# Mutating a nanobody against a cyclophilin-like domain

The target is a cyclophilin TM1367-like domain-containing protein from Chloroflexota.

Target sequence: MTTIRIQIDEIEIYGTLDDSDTANAVVSVFPFSSSFNTWGDEIYFPIPIELDITNGQEVVLEGDIAYWPPGNALCIFYGQTPASRDGEIRAASEVSVIGSIQGDIQVLKSVNKRATINIELS

Starting nanobody, numbered sequentially along the chain: QVQLQESGGGLVQPGGSLRLSCAASGRTDGAEEMSWFRQAPGKEREFVATAFKDESNKFYADSVQGRFTVSRDNAKNTVYLQMNSLKPEDTAVYYCAIEDDDGYGPEYGYWGQGTQVTVSS

Modelled complex:
């Protein structure tokens, strides 16, 4: 398990990544800074790795951190997306869930979309 | 005030194609996301596709991946949905939506009236 610190403007939150090959590849790009996009209650941004899908799933949990191969993107889910239905949180297509946010995920609902996301090992 | 108008729906046989359009009018500066949804009779509205202002990014529901293509003409503030290899399961009213520019978060504040697509033999 790897602990990461995520900072967007004054918002600071922590997450844990598992020991999967996907998670380890993602960790290798940190520290990382990027602009980001939102898609409903999902933050996503491209990262400089290309991996195949592993243990793919569309239904995710609030707080999940996932890798999305079509965009080579890291995703953070903090609520409903446009694809969500039946009370489930859904990605647009299959993602590899590699970790989760610890603490109050709801702070992400107020992020400034023009800010920079910064991620580093804690 | 933003208004959205879908067009291009109709009746088509299985395996056929249709191209939907959605033109946005009113204040249209800077809409980052334009999306297609659909609602079949007796079902909840479901996501179909999203086109972003940066056309290198596109999202598709698994059920339409490889068959539908979303695209966007930023000069006309119009989003398109090219639907190929249509199946009876694609029968629905198709809606376009854009993000509400007054807030942060996931809400699509503006929706069109919808256009009917019927796929039947």
């Amino acid at each position: 398990m790897t602990t990461i610190r995520i900072q967007i403007d004054e918002i600071e939150i922590y997450g844990t990544l598992d020991d999967s090959d996907t998670a380890n590849a993602v960790v290798s790009v940190f520290p990382f800074s990027s602009s980001f996009n939102t898609w409903g209650d999902e933050i996503y941004f491209p990262i400089p790795i290309e991996l195949d899908i592993t243990n793919g799933q569309e239904v995710v949990l609030e707080g999940d951190i996932a890798y999305w191969p079509p965009g080579n993107a890291l995703c953070i889910f903090y609520g409903q997306t446009p694809a969500s239905r039946d009370g489930e949180i859904r990605a647009a297509s299959e993602v590899s869930v590699i970790g989760s946010i610890q603490g109050d995920i709801q702070v992400l609902k107020s992020v400034n979309k023009r800010a920079t996301i910064n991620i580093e090992l804690s | 005030q933003v208004q959205l108008q879908e067009s291009g729906g109709g009746l088509v046989q299985p395996g056929g194609s249709l191209r939907l359009s959605c033109a946005a009018s009113g204040r249209t500066d800077g809409a980052e996301e334009m999306s297609w949804f659909r609602q079949a009779p007796g079902k909840e509205r479901e996501f179909v596709a999203t086109a972003f202002k940066d056309e290198s990014n596109k999202f598709y529901a698994d059920s339409v991946q490889g068959r539908f293509t979303v695209s966007r003409d930023n000069a006309k503030n119009t989003v398109y949905l090219q639907m190929n290899s249509l199946k009876p399961e694609d029968t629905a009213v198709y809606y376009c939506a854009i993000e509400d520019d007054d807030g942060y978060g996931p809400e699509y504040g503006y929706w069109g009236q919808g256009t009917q697509v019927t796929v039947s033999s």

All structures and binding effects here are computed estimates, and it would take experiments to confirm them.

## 1. F59Y/Y104R

If I had to sum up the prediction for F59Y/Y104R in a word, it'd be worse. The mutant adds a hydroxyl to the binder's F59 in CDR2 and swaps an aromatic ring for a positive charge in CDR3. Neither it nor the starting design settles into a reliable position on the target, so there are no contacts to explain the drop. The starting design remains the parent.

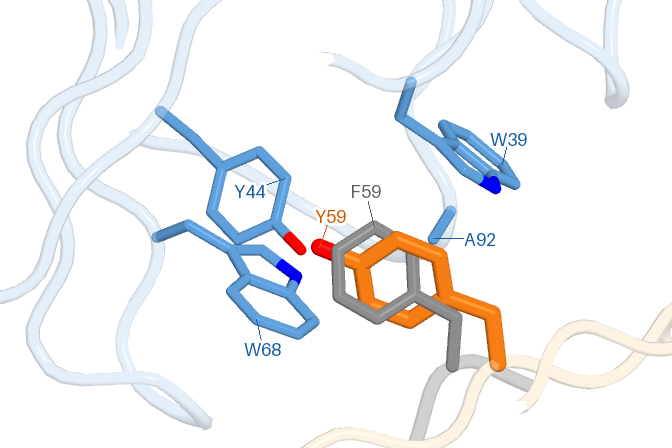
F59Y near target residues W39, Y44, W68 and A92, with the old side chain in gray, the new one in orange and the target in blue. Throughout, dashed lines are the polar contacts of just the one model drawn; the text follows the consensus of the predictions, so the two can differ.

## 2. N57D/P106G

What N57D/P106G does to predicted binding, relative to the parent, is improve it. The nanobody now has a well-defined placement. In CDR2, D57 hydrogen-bonds to the target's N37 and Y44 and rests against the Y44 ring, a sensible setting for a carboxylate that accepts hydrogen bonds.

In CDR3, G106 only grazes the target's G40. Replacing proline with glycine frees the backbone, which may let the loop fit the surface. This mutant can't tell us which change matters more, and both carry forward in the new parent.

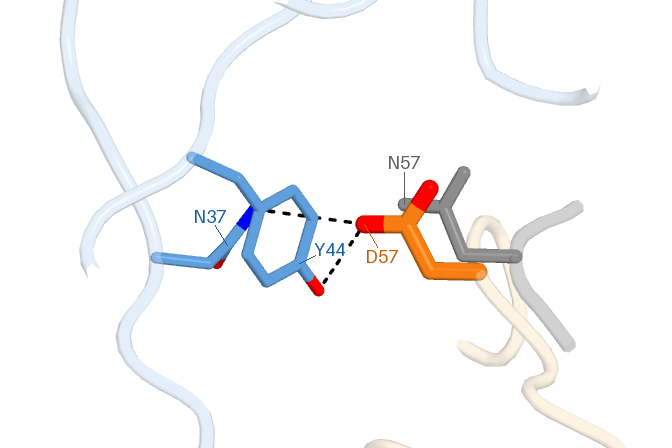
N57D with target residues N37 and Y44.

## 3. Y104L/Y108D

Y104L/Y108D leaves predicted binding to the target about the same. In the parent, these CDR3 tyrosines lie against the target, Y104 on N112 and Y108 on P82. Neither the leucine nor the aspartate keeps a steady contact. Losing both rings at so little cost suggests that neither is a main anchor. The parent stays.

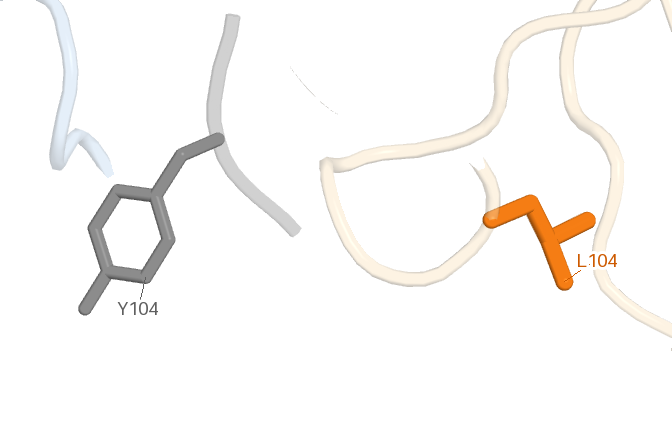
Y104L, with the old binder overlaid on the new pose and no target residue near enough to draw.

## 4. T50Y/G103D

Bearing T50Y/G103D, the binder is predicted to hold the target less strongly, and it loses its defined placement. The parent's T50, in CDR2, both touches and hydrogen-bonds to the target's W39. Its G103, in CDR3, makes a backbone-to-backbone hydrogen bond with the target's K113.

A tyrosine may be too big for the space threonine fills, and aspartate could restrict a loop that glycine leaves flexible. Either might be responsible, and neither is kept.

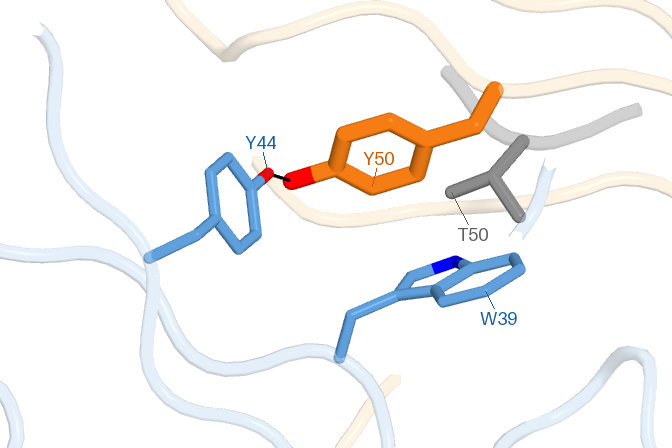
T50Y with target residues W39 and Y44.

## 5. G103N/Y104S

In a word, the computed effect of G103N/Y104S is neutral. The binder's N103 gives up the backbone bond to the target's K113. S104 no longer leans on N112 as the tyrosine did, and only brushes D41 and K109. Meanwhile, the backbone of the binder's G105 picks up a hydrogen bond to the target's D41.

This stretch of CDR3 seems able to trade one contact for another, and position 103 evidently needn't be glycine. The parent is unchanged.

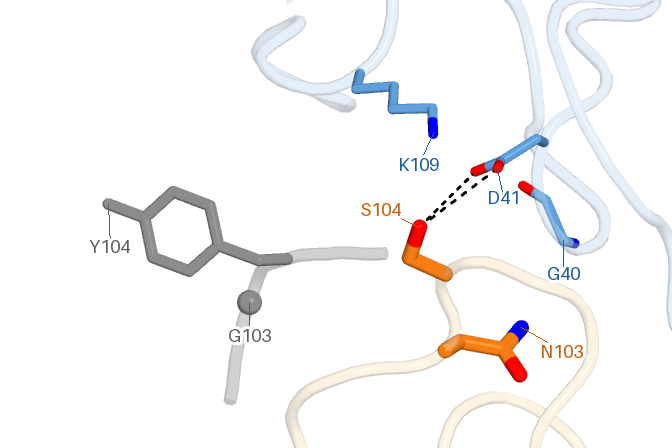
Y104S and G103N with target residues G40, D41 and K109, the old binder overlaid on the new pose.

## 6. T50I/G103S

The modelled effect of T50I/G103S on binding is to reduce it, leaving no dependable pose. Isoleucine is branched like threonine, but it is larger and lacks the hydroxyl for a hydrogen bond to the target's W39. Serine at binder position 103 may disturb the backbone bond to K113.

Since mutant 5 tolerates losing that backbone bond, I suspect position 50, though no mutant changes it alone. Both mutations are dropped.

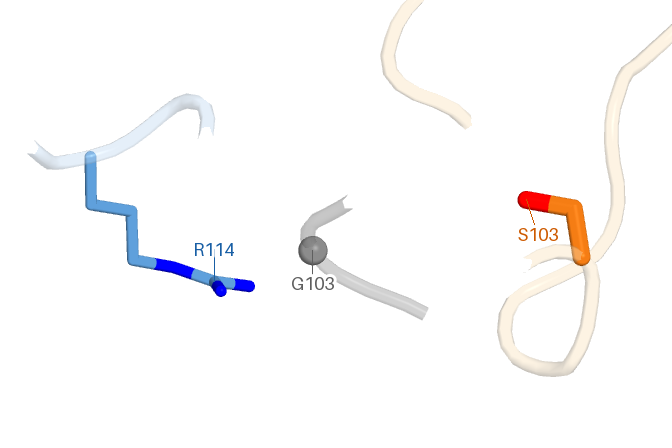
G103S with target residue R114, the mutant overlaid on the parent's pose.

## 7. F52W/G103K/G105P

F52W/G103K/G105P weakens predicted binding, and the mutant has no reliable placement. The parent's F52, in CDR2, nestles against the target's W39 and Y44, where tryptophan's larger ring system may not fit.

The CDR3 changes bring their own risks. G103K puts a positive charge on a residue that bonded to the target's K113, itself positive. G105P stiffens the backbone where the binder skims the target's T38, K109, V111 and K113. These explanations can't be separated, and the parent stays.

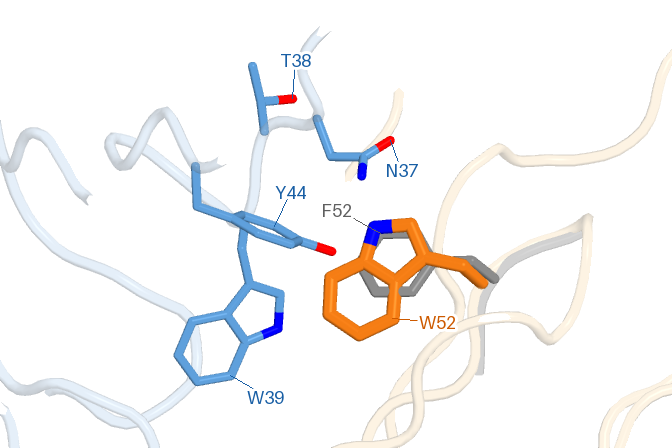
F52W with target residues N37, T38, W39 and Y44.

## 8. F52L/G106L

With F52L/G106L, the binder is expected to bind less strongly, and again no clear pose emerges. Leucine keeps binder position 52 hydrophobic but takes away the flat ring that lay against the target's W39 and Y44. At 106, it adds bulk and limits backbone freedom where glycine passed close to the target's G40. Either poorer packing or a less adaptable loop could explain the result. Neither mutation is kept.

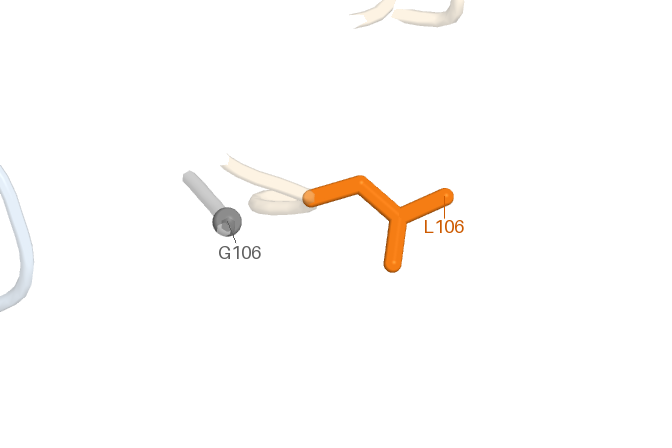
G106L, with no target residue close enough to draw.

## 9. E33Y/F59D

My one-word summary of the prediction for E33Y/F59D is worse. The defined pose disappears. In the parent, E33 of CDR1 lies against the target's W39, while F59 sits among W39, Y44, W68 and A92.

Those aromatic and nonpolar neighbours are poor company for a small, charged aspartate, which is costly to take out of water. That makes F59D the likelier culprit, although the pair alone doesn't prove it. The parent stays.

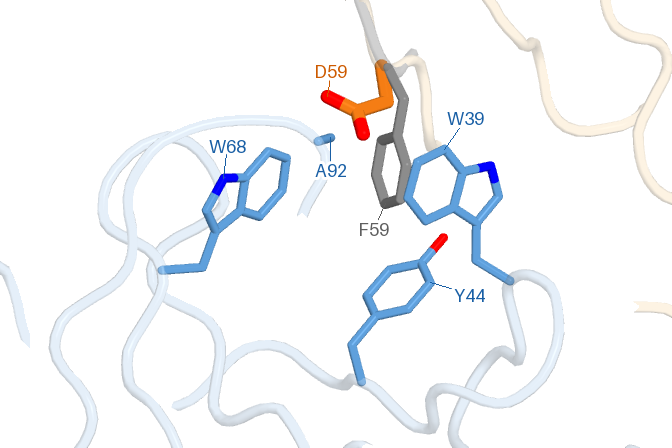
F59D with target residues W39, Y44, W68 and A92, the mutant overlaid on the parent's pose.

## 10. Y104Q

What Y104Q does to computed binding is essentially nothing. The binder's tyrosine rested on the target's N112, and glutamine finds no lasting partner. As a single mutation, this supports what mutants 3 and 5 suggest: the ring at 104 is dispensable. The parent is retained.

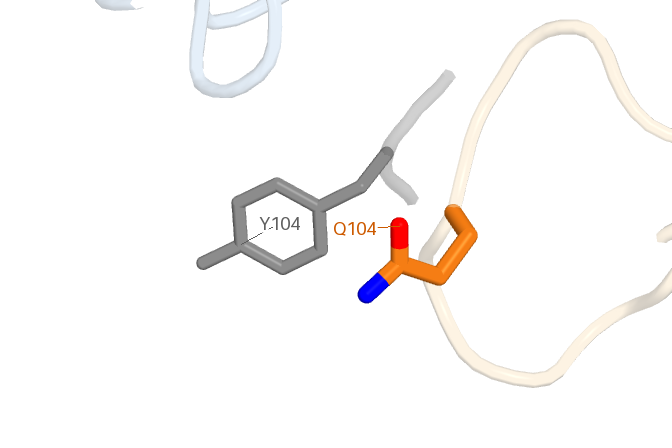
Y104Q, with the old binder overlaid on the new pose and no target residue within drawing range.

## 11. D57N/Y104F

D57N/Y104F leaves modelled binding roughly unchanged. Back as asparagine, binder residue 57 loses its hydrogen bonds to the target's N37 and Y44 and makes only glancing contact with them. F104 leaves the target's N112 and just reaches K109.

This undoes half of mutant 2 without undoing its benefit. It hints that P106G was the more important change, although Y104F clouds the comparison. The parent keeps D57 and Y104.

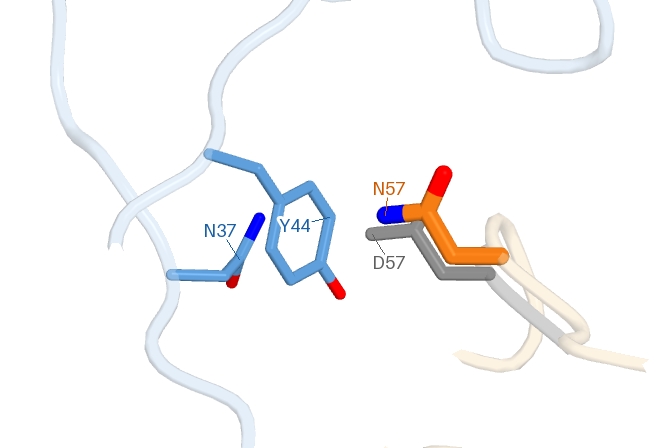
D57N with target residues N37 and Y44.

## 12. E33S/E99R

Carrying E33S/E99R, the binder is predicted to bind far less strongly, with no trustworthy pose. The parent's E99, in CDR3, forms a salt bridge with the target's K113, and arginine would turn that attraction into repulsion. Serine at binder position 33 also offers less surface to the target's W39 than glutamate does.

The charge reversal is a plausible cause, but its effect isn't isolated. Both mutations are discarded.

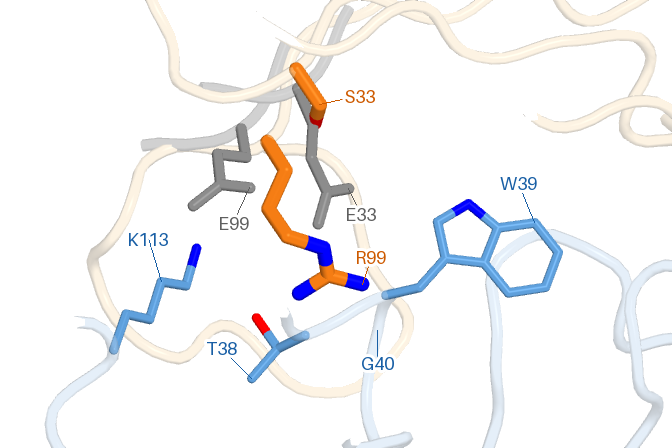
E33S and E99R with target residues T38, W39, G40 and K113, the mutant overlaid on the parent's pose.

## 13. E55T/Y104S

If I had to give the prediction for E55T/Y104S one word, it'd be better. In CDR2, E55 had no steady partner, and T55 lightly touches the target's N37. S104 gives up the tyrosine's contact with N112. Elsewhere, the binder's E33 loosens against W39 and its E99 loses the salt bridge to K113.

The contacts don't explain the gain. Removing a negative charge near an acidic target might help, but that is a guess. The E99 salt bridge is apparently not required, so if E99R hurt mutant 12, the added positive charge may have mattered more than the lost bond. E55T and Y104S both join the parent.

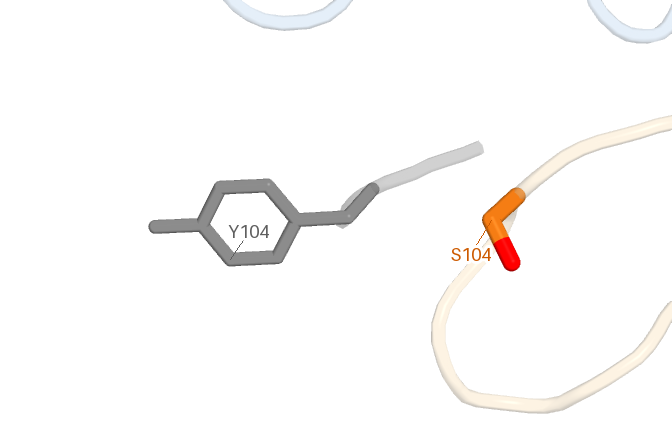
Y104S, with the old binder overlaid on the new pose and no target residue close enough to show.

## 14. E33Y

Relative to the parent, what E33Y does to expected binding is improve it. The binder's glutamate only skirted the target's W39, G40 and P82. Tyrosine packs against W39 and P82 and hydrogen-bonds to the backbone of G40.

It seems well suited to the spot, offering a ring for the tryptophan and proline and a hydroxyl for the backbone. This single mutation earns the credit and carries forward. It also strengthens the case against F59D in mutant 9, though the parent has changed since then.

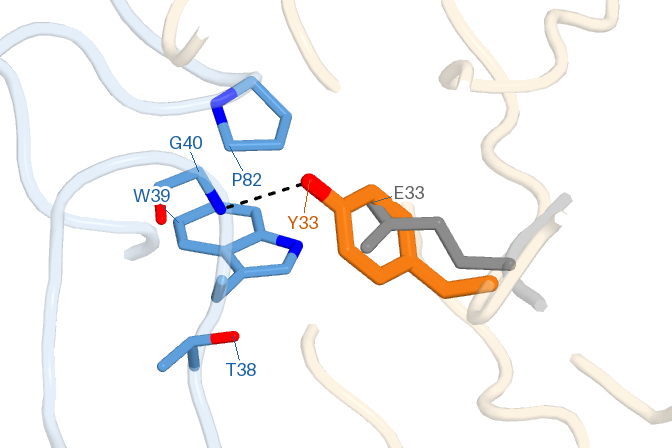
E33Y with target residues T38, W39, G40 and P82.

## 15. Y108R

Y108R makes little difference to predicted binding. The binder's Y108 lay on the target's P82, and arginine makes no stable contact in its place. The framework residue D62 also loses a hydrogen bond to the backbone of the target's E94. As in mutant 3, the ring at 108 appears optional. The parent keeps its tyrosine.

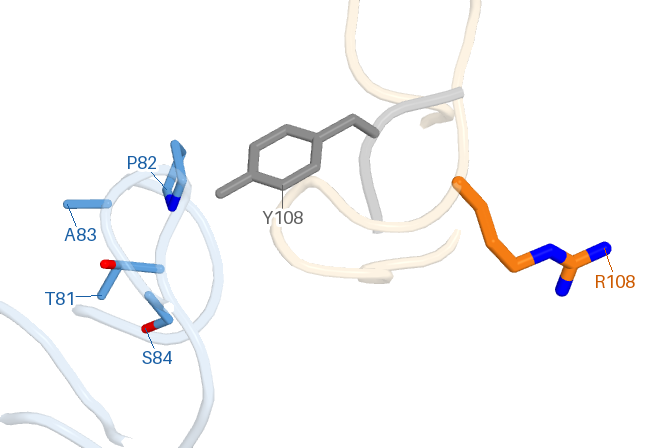
Y108R with target residues T81, P82, A83 and S84.

## 16. F52N/D57L

Bearing F52N/D57L, the binder is modelled as binding far less strongly. N52 loses the phenylalanine's packing against the target's W39 and Y44. L57 still touches Y44 but can't hydrogen-bond to it as aspartate did.

The damage spreads. The binder's T50 loses its hydrogen bond to W39, and Y33 leaves G40 and P82, bonding to Y44 instead. Because mutant 11 tolerates losing the D57 hydrogen bonds, I infer that the missing F52 ring matters more, though leucine at 57 may contribute. The parent stays.

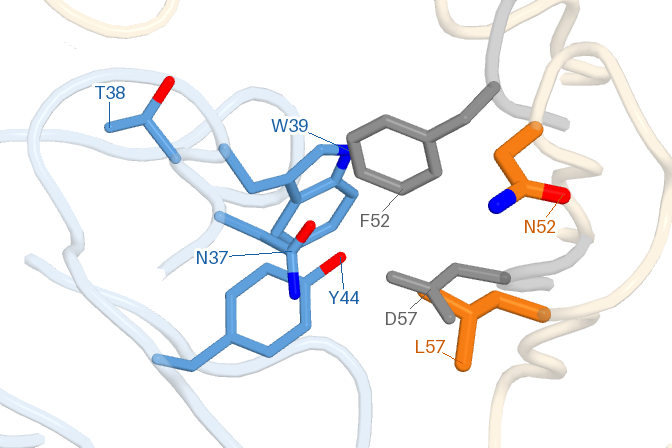
D57L and F52N with target residues N37, T38, W39 and Y44.

## 17. F59L

The prediction for F59L, in a word, is neutral. Leucine keeps the binder's contacts with the target's W39, W68 and A92, losing only Y44. Set beside mutant 9, this suggests that position 59 needs hydrophobic bulk more than an aromatic ring. The parent retains F59.

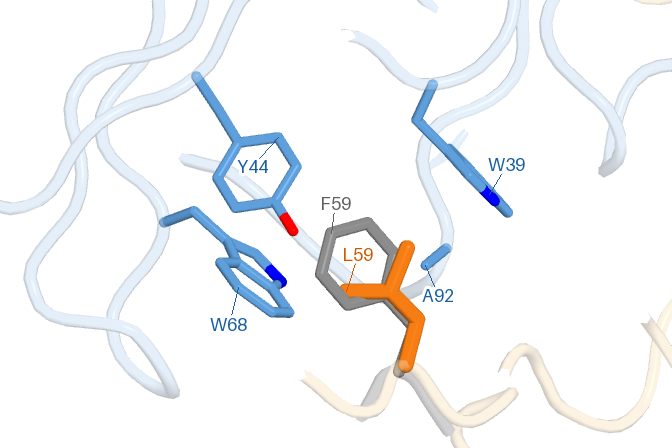
F59L with target residues W39, Y44, W68 and A92.

## 18. D101E/Y108F/G109D

What D101E/Y108F/G109D does to computed binding is improve it. All three mutations lie in CDR3. Positions 101 and 109 have no steady target contact before or after, and F108 sits on the target's P82 just as tyrosine did.

The new feature is a hydrogen bond between the backbones of the binder's G106 and the target's Q80. The loop may have settled into a better shape, but no single mutation can be credited. All three are kept.

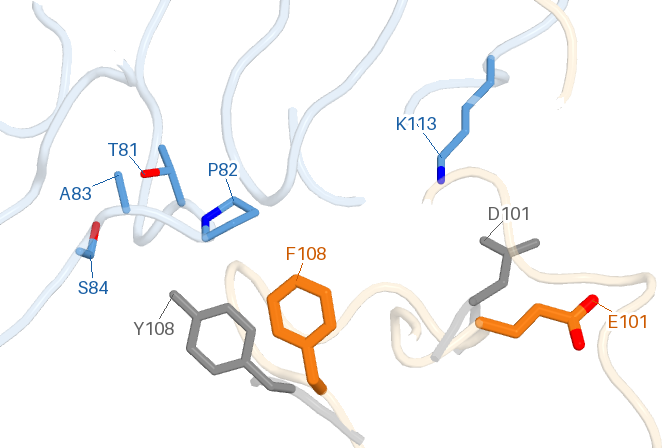
Y108F and D101E with target residues T81, P82, A83, S84 and K113.

## What this target wants from a binder

Mutant 18 is the best design overall. It carries E33Y/E55T/N57D/D101E/Y104S/P106G/Y108F/G109D, has a confidently modelled interface and is predicted to bind far better than the start.

Final sequence: QVQLQESGGGLVQPGGSLRLSCAASGRTDGAEYMSWFRQAPGKEREFVATAFKDTSDKFYADSVQGRFTVSRDNAKNTVYLQMNSLKPEDTAVYYCAIEDEDGSGGEFDYWGQGTQVTVSS

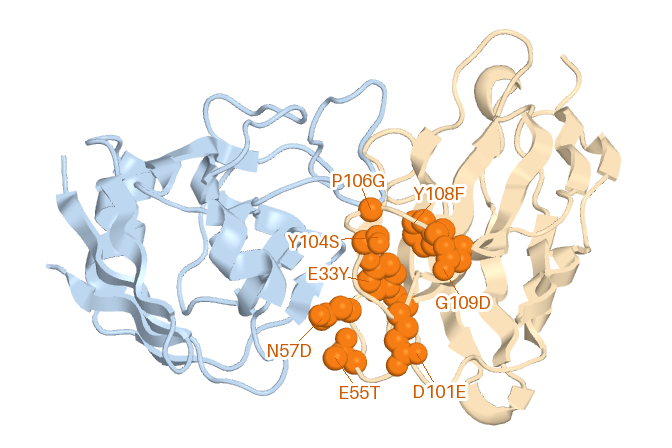
The final complex, with the target in pale blue, the binder in pale orange and side chains that differ from the start as orange spheres.

Above all, the predictions favor surrounding the target's W39 and covering nearby Y44, W68 and A92. The binder's Y33, T50, F52, F59 and framework F47 all meet W39. Tyrosine at 33 has the clearest support, combining packing with a hydrogen bond to the G40 backbone. Position 59 takes phenylalanine or leucine. A small hydroxyl-bearing residue at 50 and phenylalanine at 52 look worth keeping, since every mutant replacing them fares worse, though always alongside other changes. D57 hydrogen-bonds to the target's Y44, but asparagine seems tolerable.

The predictions also favor glycine at binder position 106, whose backbone pairs with the target's Q80. The target's P82 is covered by the binder's Y33, F37 and F108, although a ring at 108 is optional, as is one at 104. Salt bridges join the binder's E32 to the target's K113 and its E44 to R85. Like charges remain close, with binder E44 near D86 and binder D62 near E58 and E94, and no mutation here tests those positions.

The changes to avoid, all inferred from combined mutations, are a charge at binder position 59, extra bulk at 50, a small polar residue at 52, proline or leucine at 106, and a positive charge facing the target's K113.